# Side-chain replacements in a minibinder against MobB

The target was mobilization protein MobB from Thiomonas sp. X19.

Target sequence: MAKRTRIVNCKVTEQELARIRHLADAAMTTTSGYLRSVALSEDVRLRRMTALQAELRKLGGLQKHLATLHDWTPEQRRQFDCVRQTLIDTAKLVQEAVHAR

Starting binder: SEPEEMVEKIKKQARRLMRKVRNEIKELKEEIEELEEALESEEISEEEKEEIRALIRFIRKEIRKLRRVIRLVKKFVRKAEEIVAAA

In silico complex, binder last:
């Protein structure tokens, strides 16, 4: 692991400091370790959720390609509209999870 | 056939997506476990404990949303398979 050589500063009230210390103690870590862990976990989570959105876009592309490979009947085209709506609903849920924190 | 080959690609991509969603759910469950351990502390106030409980409830709601994503992806795959099978 690379050595930690940089400092990040933030100003907190006495009440905020006390609460952060209690949370860090409950997590069995230092105050700085706790703050770093929480901040980096959010970045890691955002990266993971962004990757989910990318995988979903790939599914959308495959569905779009499938819709072009055959002369589908009007009923089958309506069914493709249902499939597309399912992807839209899925994308909304993933986007909500990305922004939840 | 080209449509059937595309369905297989869709299934493969859906499995990749669902695996990543399941991994995210696992990470969130681990976060809940850490928060539940924090509730065992004798050094935090009841107000601080209630804040932790509220965060746990929020994370559980996120897990439910991710489980719905898995169900919707499965529904998407089933519908695509049905359309191609009827062709």
């Amino acid at each position: 692991m690379a050595k930690r050589t940089r400092i990040v500063n933030c100003k907190v009230t006495e009440q905020e400091l006390a609460r952060i210390r209690h949370l860090a103690d409950a997590a069995m870590t230092t105050t700085s370790g706790y703050l770093r862990s929480v901040a980096l976990s959010e970045d890691v989570r955002l990266r993971r959720m962004t990757a989910l959105q990318a995988e979903l876009r790939k599914l959308g592309g495959l569905q779009k390609h499938l819709a072009t490979l055959h002369d589908w009947t009007p009923e089958q085209r309506r069914q493709f509209d249902c499939v597309r709506q399912t992807l839209i609903d899925t994308a909304k849920l993933v986007q909500e999870a990305v922004h939840a924190r | 056939s080209e449509p059937e080959e595309m369905v297989e690609k869709i299934k493969k991509q859906a499995r990749r997506l669902m695996r990543k969603v399941r991994n995210e759910i696992k990470e969130l469950k681990e976060e809940i476990e850490e928060l539940e351990e924090a509730l065992e502390s004798e050094e935090i106030s009841e107000e601080e404990k209630e804040e932790i409980r509220a965060l746990i409830r929020f994370i559980r709601k996120e897990i439910r949303k991710l489980r719905r994503v898995i169900r919707l992806v499965k529904k998407f795959v089933r519908k695509a398979e049905e359309i191609v099978a009827a062709a």

All structures and effects reported here were computed by a structure prediction model, not measured, and real binding may differ.

## Candidate 1

E31H+I59E+I83G weakened the modelled interaction, leaving the starting design as the current lead. Binder Ile83 had packed against target Trp72, Gln76, Gln79 and Phe80, a patch that glycine, lacking a side chain, only grazed. Binder positions 31 and 59 both lost touch with target Arg101, and the pose shifted.

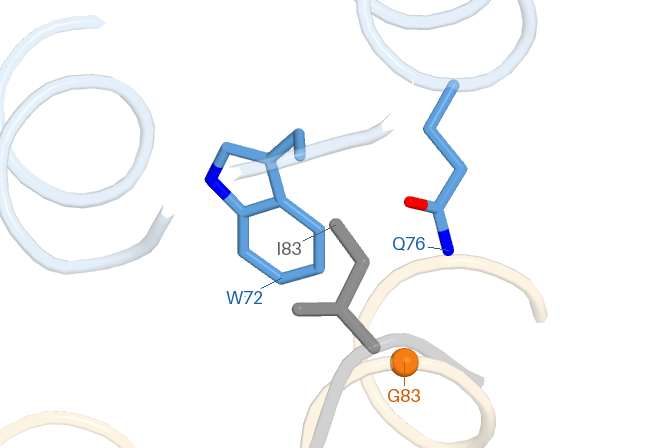
I83G beside target Trp72 and Gln76, with the old binder overlaid on the new pose (old side chain gray, new orange, target blue). Dashes in these pictures mark polar contacts in a single prediction; the discussion ignores those that don't recur across predictions.

## Candidate 2

With L17M+I83R, predicted affinity fell sharply. Binder Met17 lacked leucine's contact with target Leu52. Binder Arg83 hydrogen-bonded to target Gln79 but gave up Trp72 and Gln76, suggesting that a charge suited this partly aromatic patch poorly.

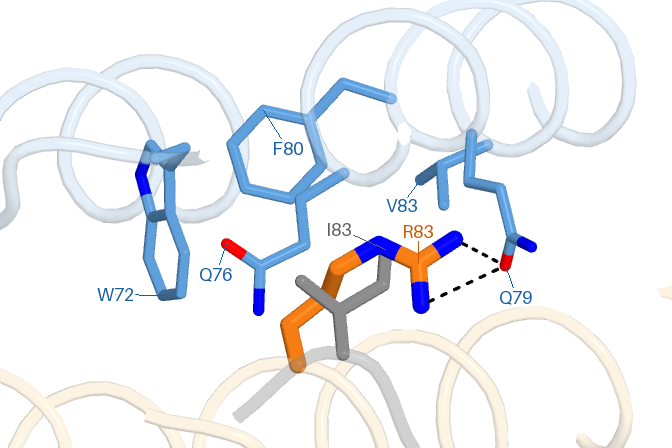
I83R with target Trp72, Gln76, Gln79, Phe80 and Val83.

## Candidate 3

A38G+V84G gave a much poorer predicted binder. Binder Val84 had rested on target Leu66, while binder Ala38 had only brushed target Ala26. Neither glycine held a contact, and their flexibility may also have destabilized both binder helices.

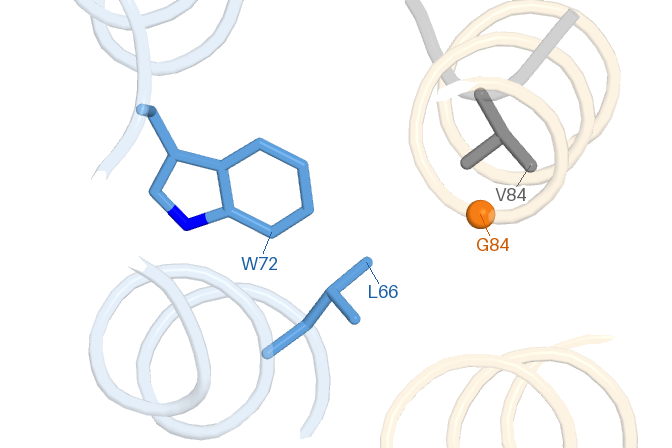
V84G near target Leu66 and Trp72.

## Candidate 4

K20I+E43M+A87L was expected to hurt binding substantially. Binder Lys20 had formed a salt bridge with target Glu55; the uncharged isoleucine packed only on target Arg48 and Leu52. Binder Leu87 added target His70, and binder Met43 stayed off the interface. The lost charge pair plausibly contributed.

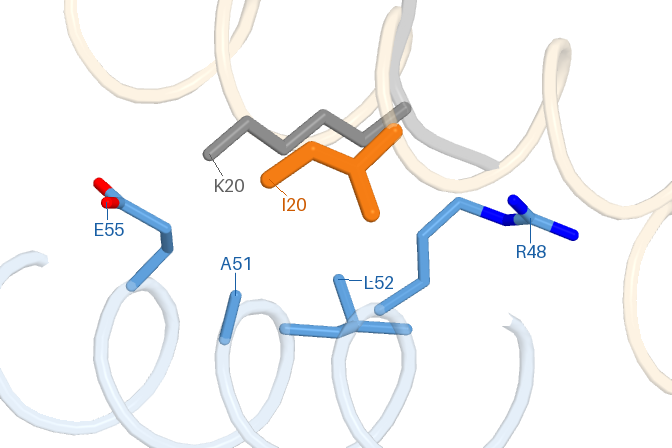
K20I with target Arg48, Ala51, Leu52 and Glu55.

## Candidate 5

L17I+A38V+I44E left predicted affinity about the same and was not adopted. Binder Ile17, still aliphatic, kept target Leu52, Glu55 and Leu56 and added Leu59. Binder Glu44 hydrogen-bonded to target His22, but lost packing at binder Lys20 may have offset these gains.

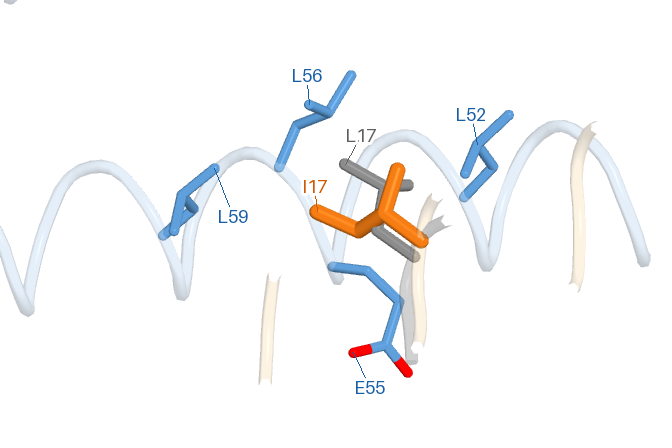
L17I among target Leu52, Glu55, Leu56 and Leu59.

## Candidate 6

E31N+F58L+L72I made the modelled interaction far weaker. Binder Asn31 lost the salt bridge to target Arg101, and binder Leu58 lost the ring's packing on target Ala100 and Arg101. Binder Ile72, branched closer to the backbone than leucine, kept target Thr86 but not Thr90. No single loss could be assigned the blame.

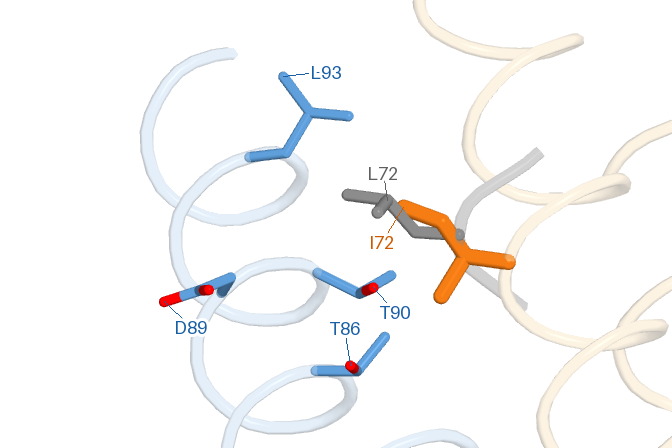
L72I with target Thr86, Asp89, Thr90 and Leu93.

## Candidate 7

Q13P+F76Y was predicted to weaken binding greatly, and the binder could not be placed reliably. Binder Gln13 had hydrogen-bonded to target Glu55, and binder Phe76 had nestled among target Leu59, Gln63, Val83 and Leu87. Proline may have disrupted the first helix, or tyrosine's hydroxyl may have fitted that largely nonpolar site badly.

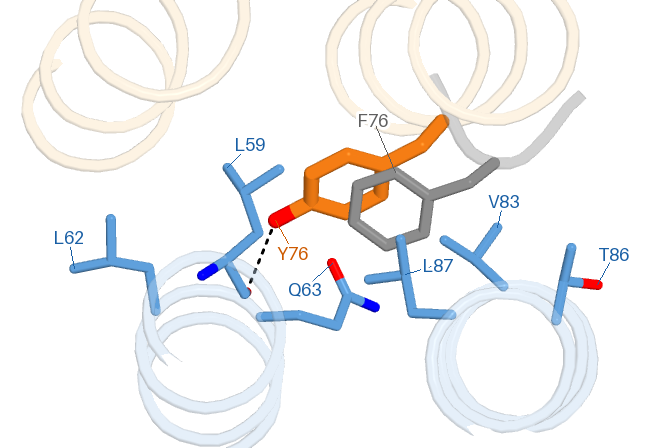
F76Y with target Leu59, Gln63, Val83 and Leu87.

## Candidate 8

Predicted affinity fell steeply with P3N+K20Q+A38G. Binder Asn3 kept target Trp72 and added Leu66, but binder Gln20 lost both packing and charge pairing with target Glu55. Glycine at binder position 38 may again have loosened the helix.

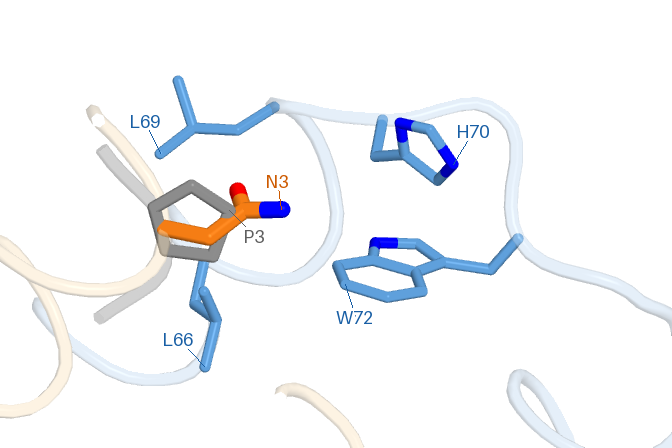
P3N near target Leu66, Leu69, His70 and Trp72.

## Candidate 9

E51Y+R68V+I83Y yielded a poorer predicted binder. Binder Tyr51 forfeited a salt bridge to target Arg19, whereas binder Val68 retained target Leu93. Binder Tyr83 hydrogen-bonded to the backbone of target Gln79 and Phe80 but, like glycine and arginine before it, no longer packed on Trp72.

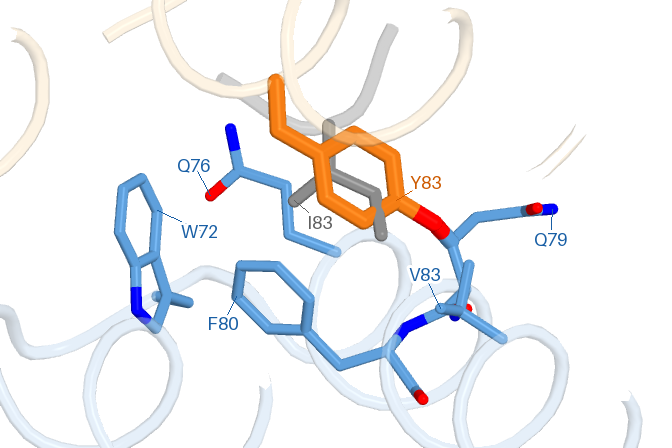
I83Y with target Trp72, Gln76, Gln79 and Phe80.

## Candidate 10

E27K+E37D+A87L made little difference to predicted binding and was set aside. Binder position 27 lay against target Arg48 with either charge, and position 37 had no steady partner. Binder Leu87 again reached target His70, while binder Pro3 slipped off target Trp72.

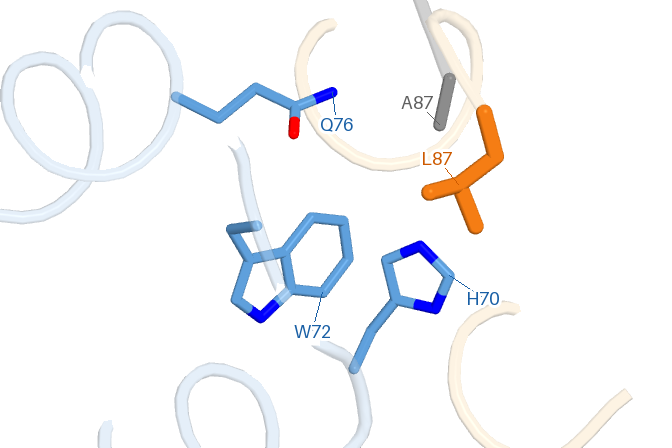
A87L beside target His70, Trp72 and Gln76.

## Candidate 11

After E31K+A86V the modelled interaction was essentially unchanged, so the current lead stood. Reversing the charge at binder position 31 removed the salt bridge to target Arg101, suggesting that this pair was dispensable. Binder Val86, like alanine, only skimmed target Gln76.

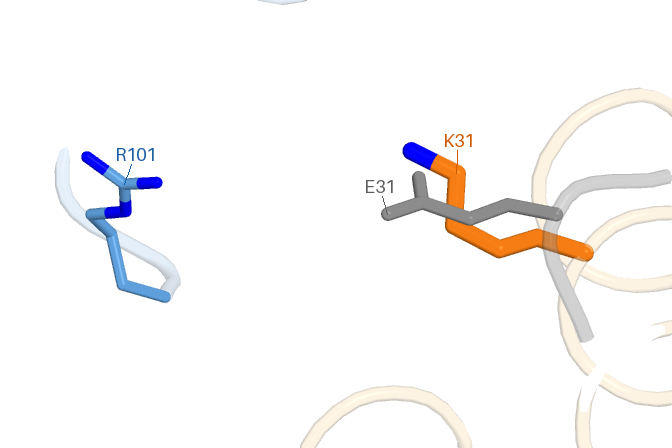
E31K with target Arg101.

## Candidate 12

E2D+E51Q+L72P was expected to hurt binding. The shorter binder Asp2 scarcely reached target Leu69, and neutral binder Gln51 lost the salt bridge to target Arg19. Binder Pro72 lost target Thr90 and may have distorted the second helix.

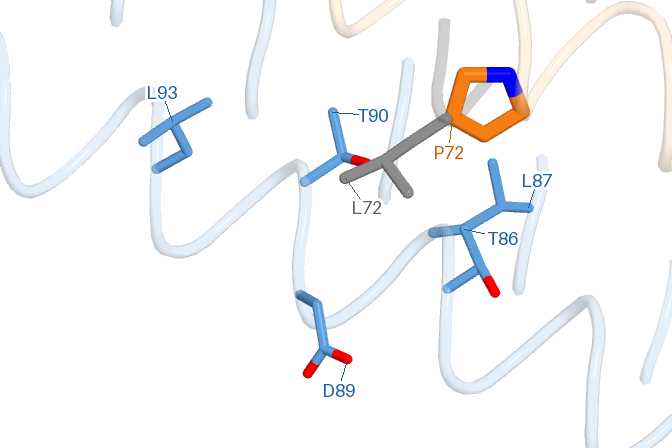
L72P near target Thr86, Asp89, Thr90 and Leu93.

## Candidate 13

L66I+V69T+A87S produced a far poorer predicted binder. Binder Val69 had packed on target Thr90, Leu93 and Val94. Threonine, similar in shape but polar, kept only Thr90, pointing to a need for a nonpolar side chain. Binder Ile66 made no steady contact, and binder Ser87 merely brushed target Trp72 and His70.

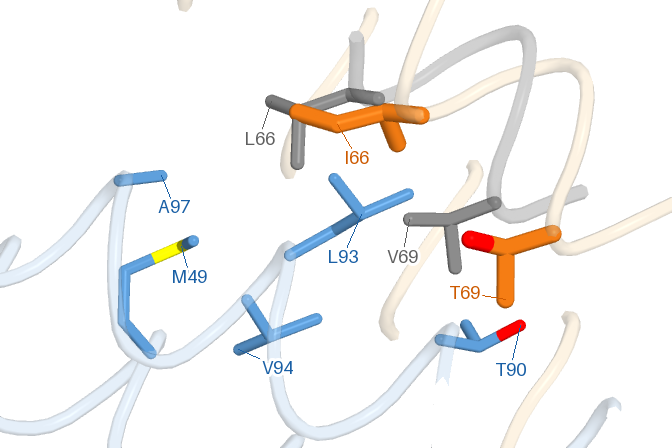
V69T and L66I with target Met49, Thr90, Leu93, Val94 and Ala97.

## Candidate 14

With Q13R+K79Q, predicted affinity rose, and this candidate became the current lead. Binder Arg13 exchanged glutamine's hydrogen bonds to target Glu55 for a salt bridge. It still packed along target Lys58, Leu59 and Leu62, despite the like charge of Lys58. Binder Gln79 kept target Val83 and gained a hydrogen bond to target Thr86, which binder Lys75 now also touched. Either replacement could have helped, since each formed a new polar interaction while preserving its packing.

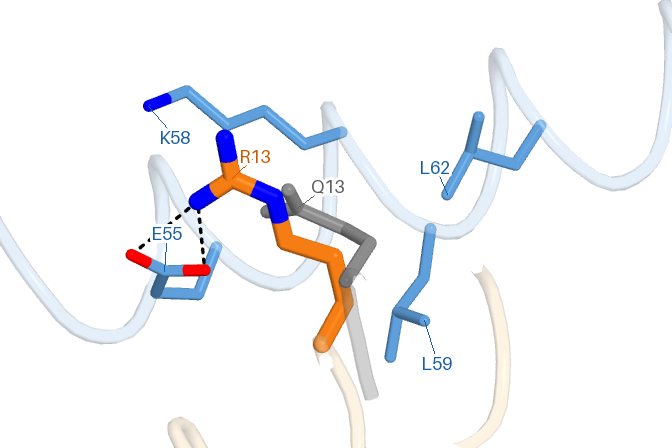
Q13R with target Glu55, Lys58, Leu59 and Leu62.

## Candidate 15

Added to the current lead, L17Y+K20Q+L66V was predicted to weaken binding. Binder Tyr17 reached the same target residues as leucine despite its bulk, and binder position 66 remained out of contact. Binder Gln20 again lost target Glu55, and binder Glu24 lost its salt bridge to target Arg45.

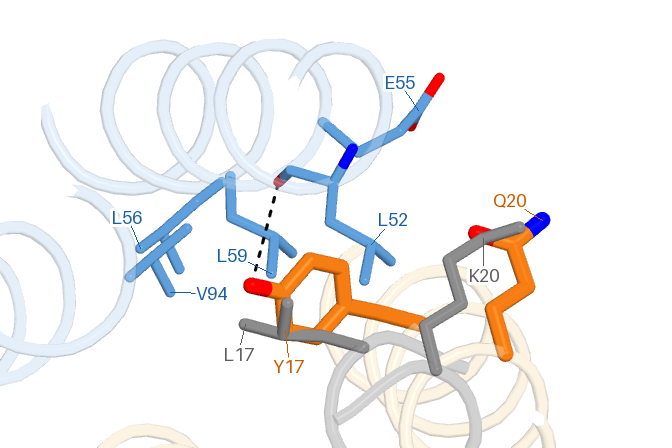
L17Y and K20Q near target Leu52, Glu55, Leu56 and Leu59.

## Candidate 16

F58A+A80V+A86S strengthened the modelled interaction, and all three replacements entered the current lead. Binder Val80 packed on target Val83, which alanine had hardly reached, and binder Ser86 hydrogen-bonded to target Gln76 through both backbone and side chain.

Binder Ala58 gave up the ring's packing, but binder Ile59 now met target Arg101, and binder Glu62 touched target Ala97 and paired with Arg45. Removing the ring may have let these neighbors settle closer, although no replacement was tested alone.

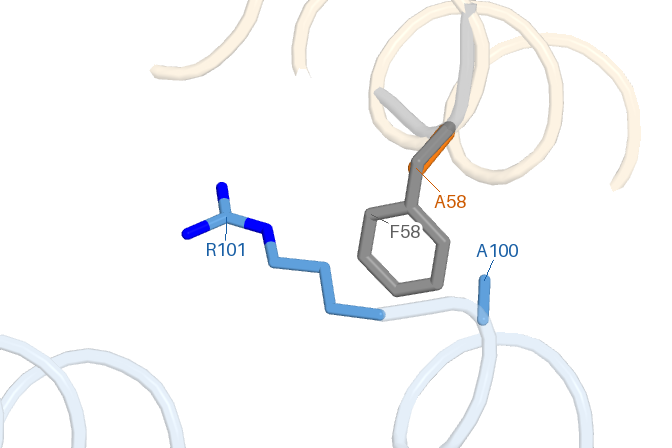
F58A beside target Ala100 and Arg101, with the old binder overlaid on the new pose.

## Candidate 17

Predicted affinity held roughly level with K20M+V80I, which was not retained. Binder Met20, long and flexible like lysine, kept target Leu52 and Glu55 and added Ala51, so a charge appeared unnecessary here. Binder Ile80 extended to target Leu66 without evident benefit.

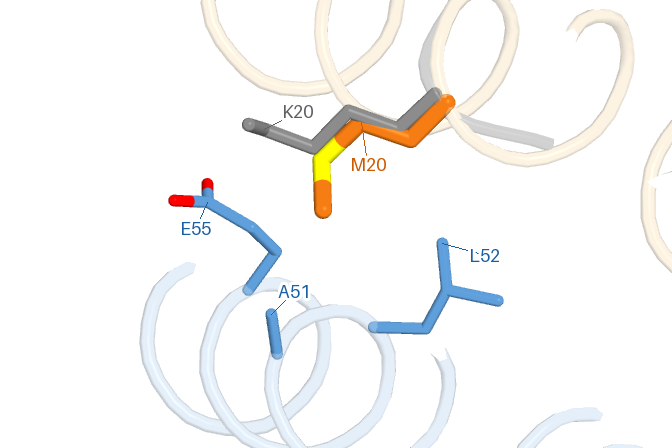
K20M with target Ala51, Leu52 and Glu55.

## Candidate 18

K20F+A58L lowered predicted affinity, and the current lead was kept. Binder Phe20 touched target Glu55 but lost Leu52. Binder Leu58 found no steady partner, and binder Glu62 lost a salt bridge to target Arg101, consistent with bulk at position 58 hindering its neighbors.

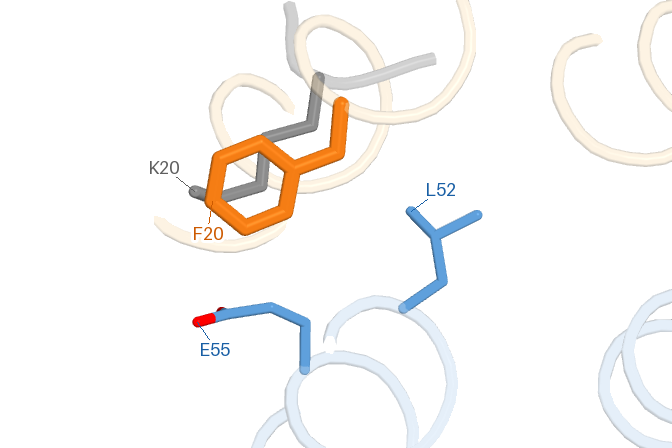
K20F beside target Leu52 and Glu55.

## Final design and interface preferences

The best design, candidate 16, carried Q13R+F58A+K79Q+A80V+A86S and was a far better predicted binder than the starting sequence.

Final binder: SEPEEMVEKIKKRARRLMRKVRNEIKELKEEIEELEEALESEEISEEEKEEIRALIRAIRKEIRKLRRVIRLVKKFVRQVEEIVASA

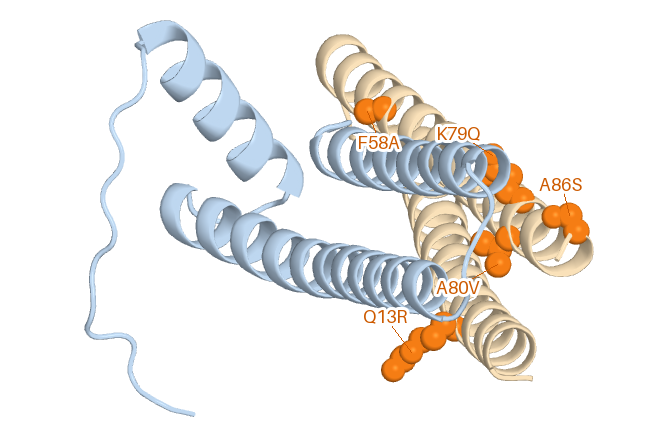
The final complex, with the target pale blue, the binder pale orange and side chains that differ from the start as orange spheres.

The predictions favored a nonpolar core spanning both binder helices: Leu17 or isoleucine against target Leu52 and Leu56, Val69 against target Leu93 and Val94, Leu72 against target Thr90, Phe76 against target Leu59 and Leu87, Ile83 against target Trp72 and Phe80, and Val84 against target Leu66. Valine or isoleucine suited binder position 80.

Around this core, they favored polar partners for target Glu55, Thr86 and Gln76, supplied by binder Arg13, Gln79 and Ser86. Binder position 20 did best with a long, flexible lysine or methionine, and position 58 with a small alanine.

The predictions argued against glycine or proline within the binder's helices, polar groups at positions 69, 76 and 83, and aromatic rings at 17 and 20. Because replacements always came in groups, these preferences remain inferences.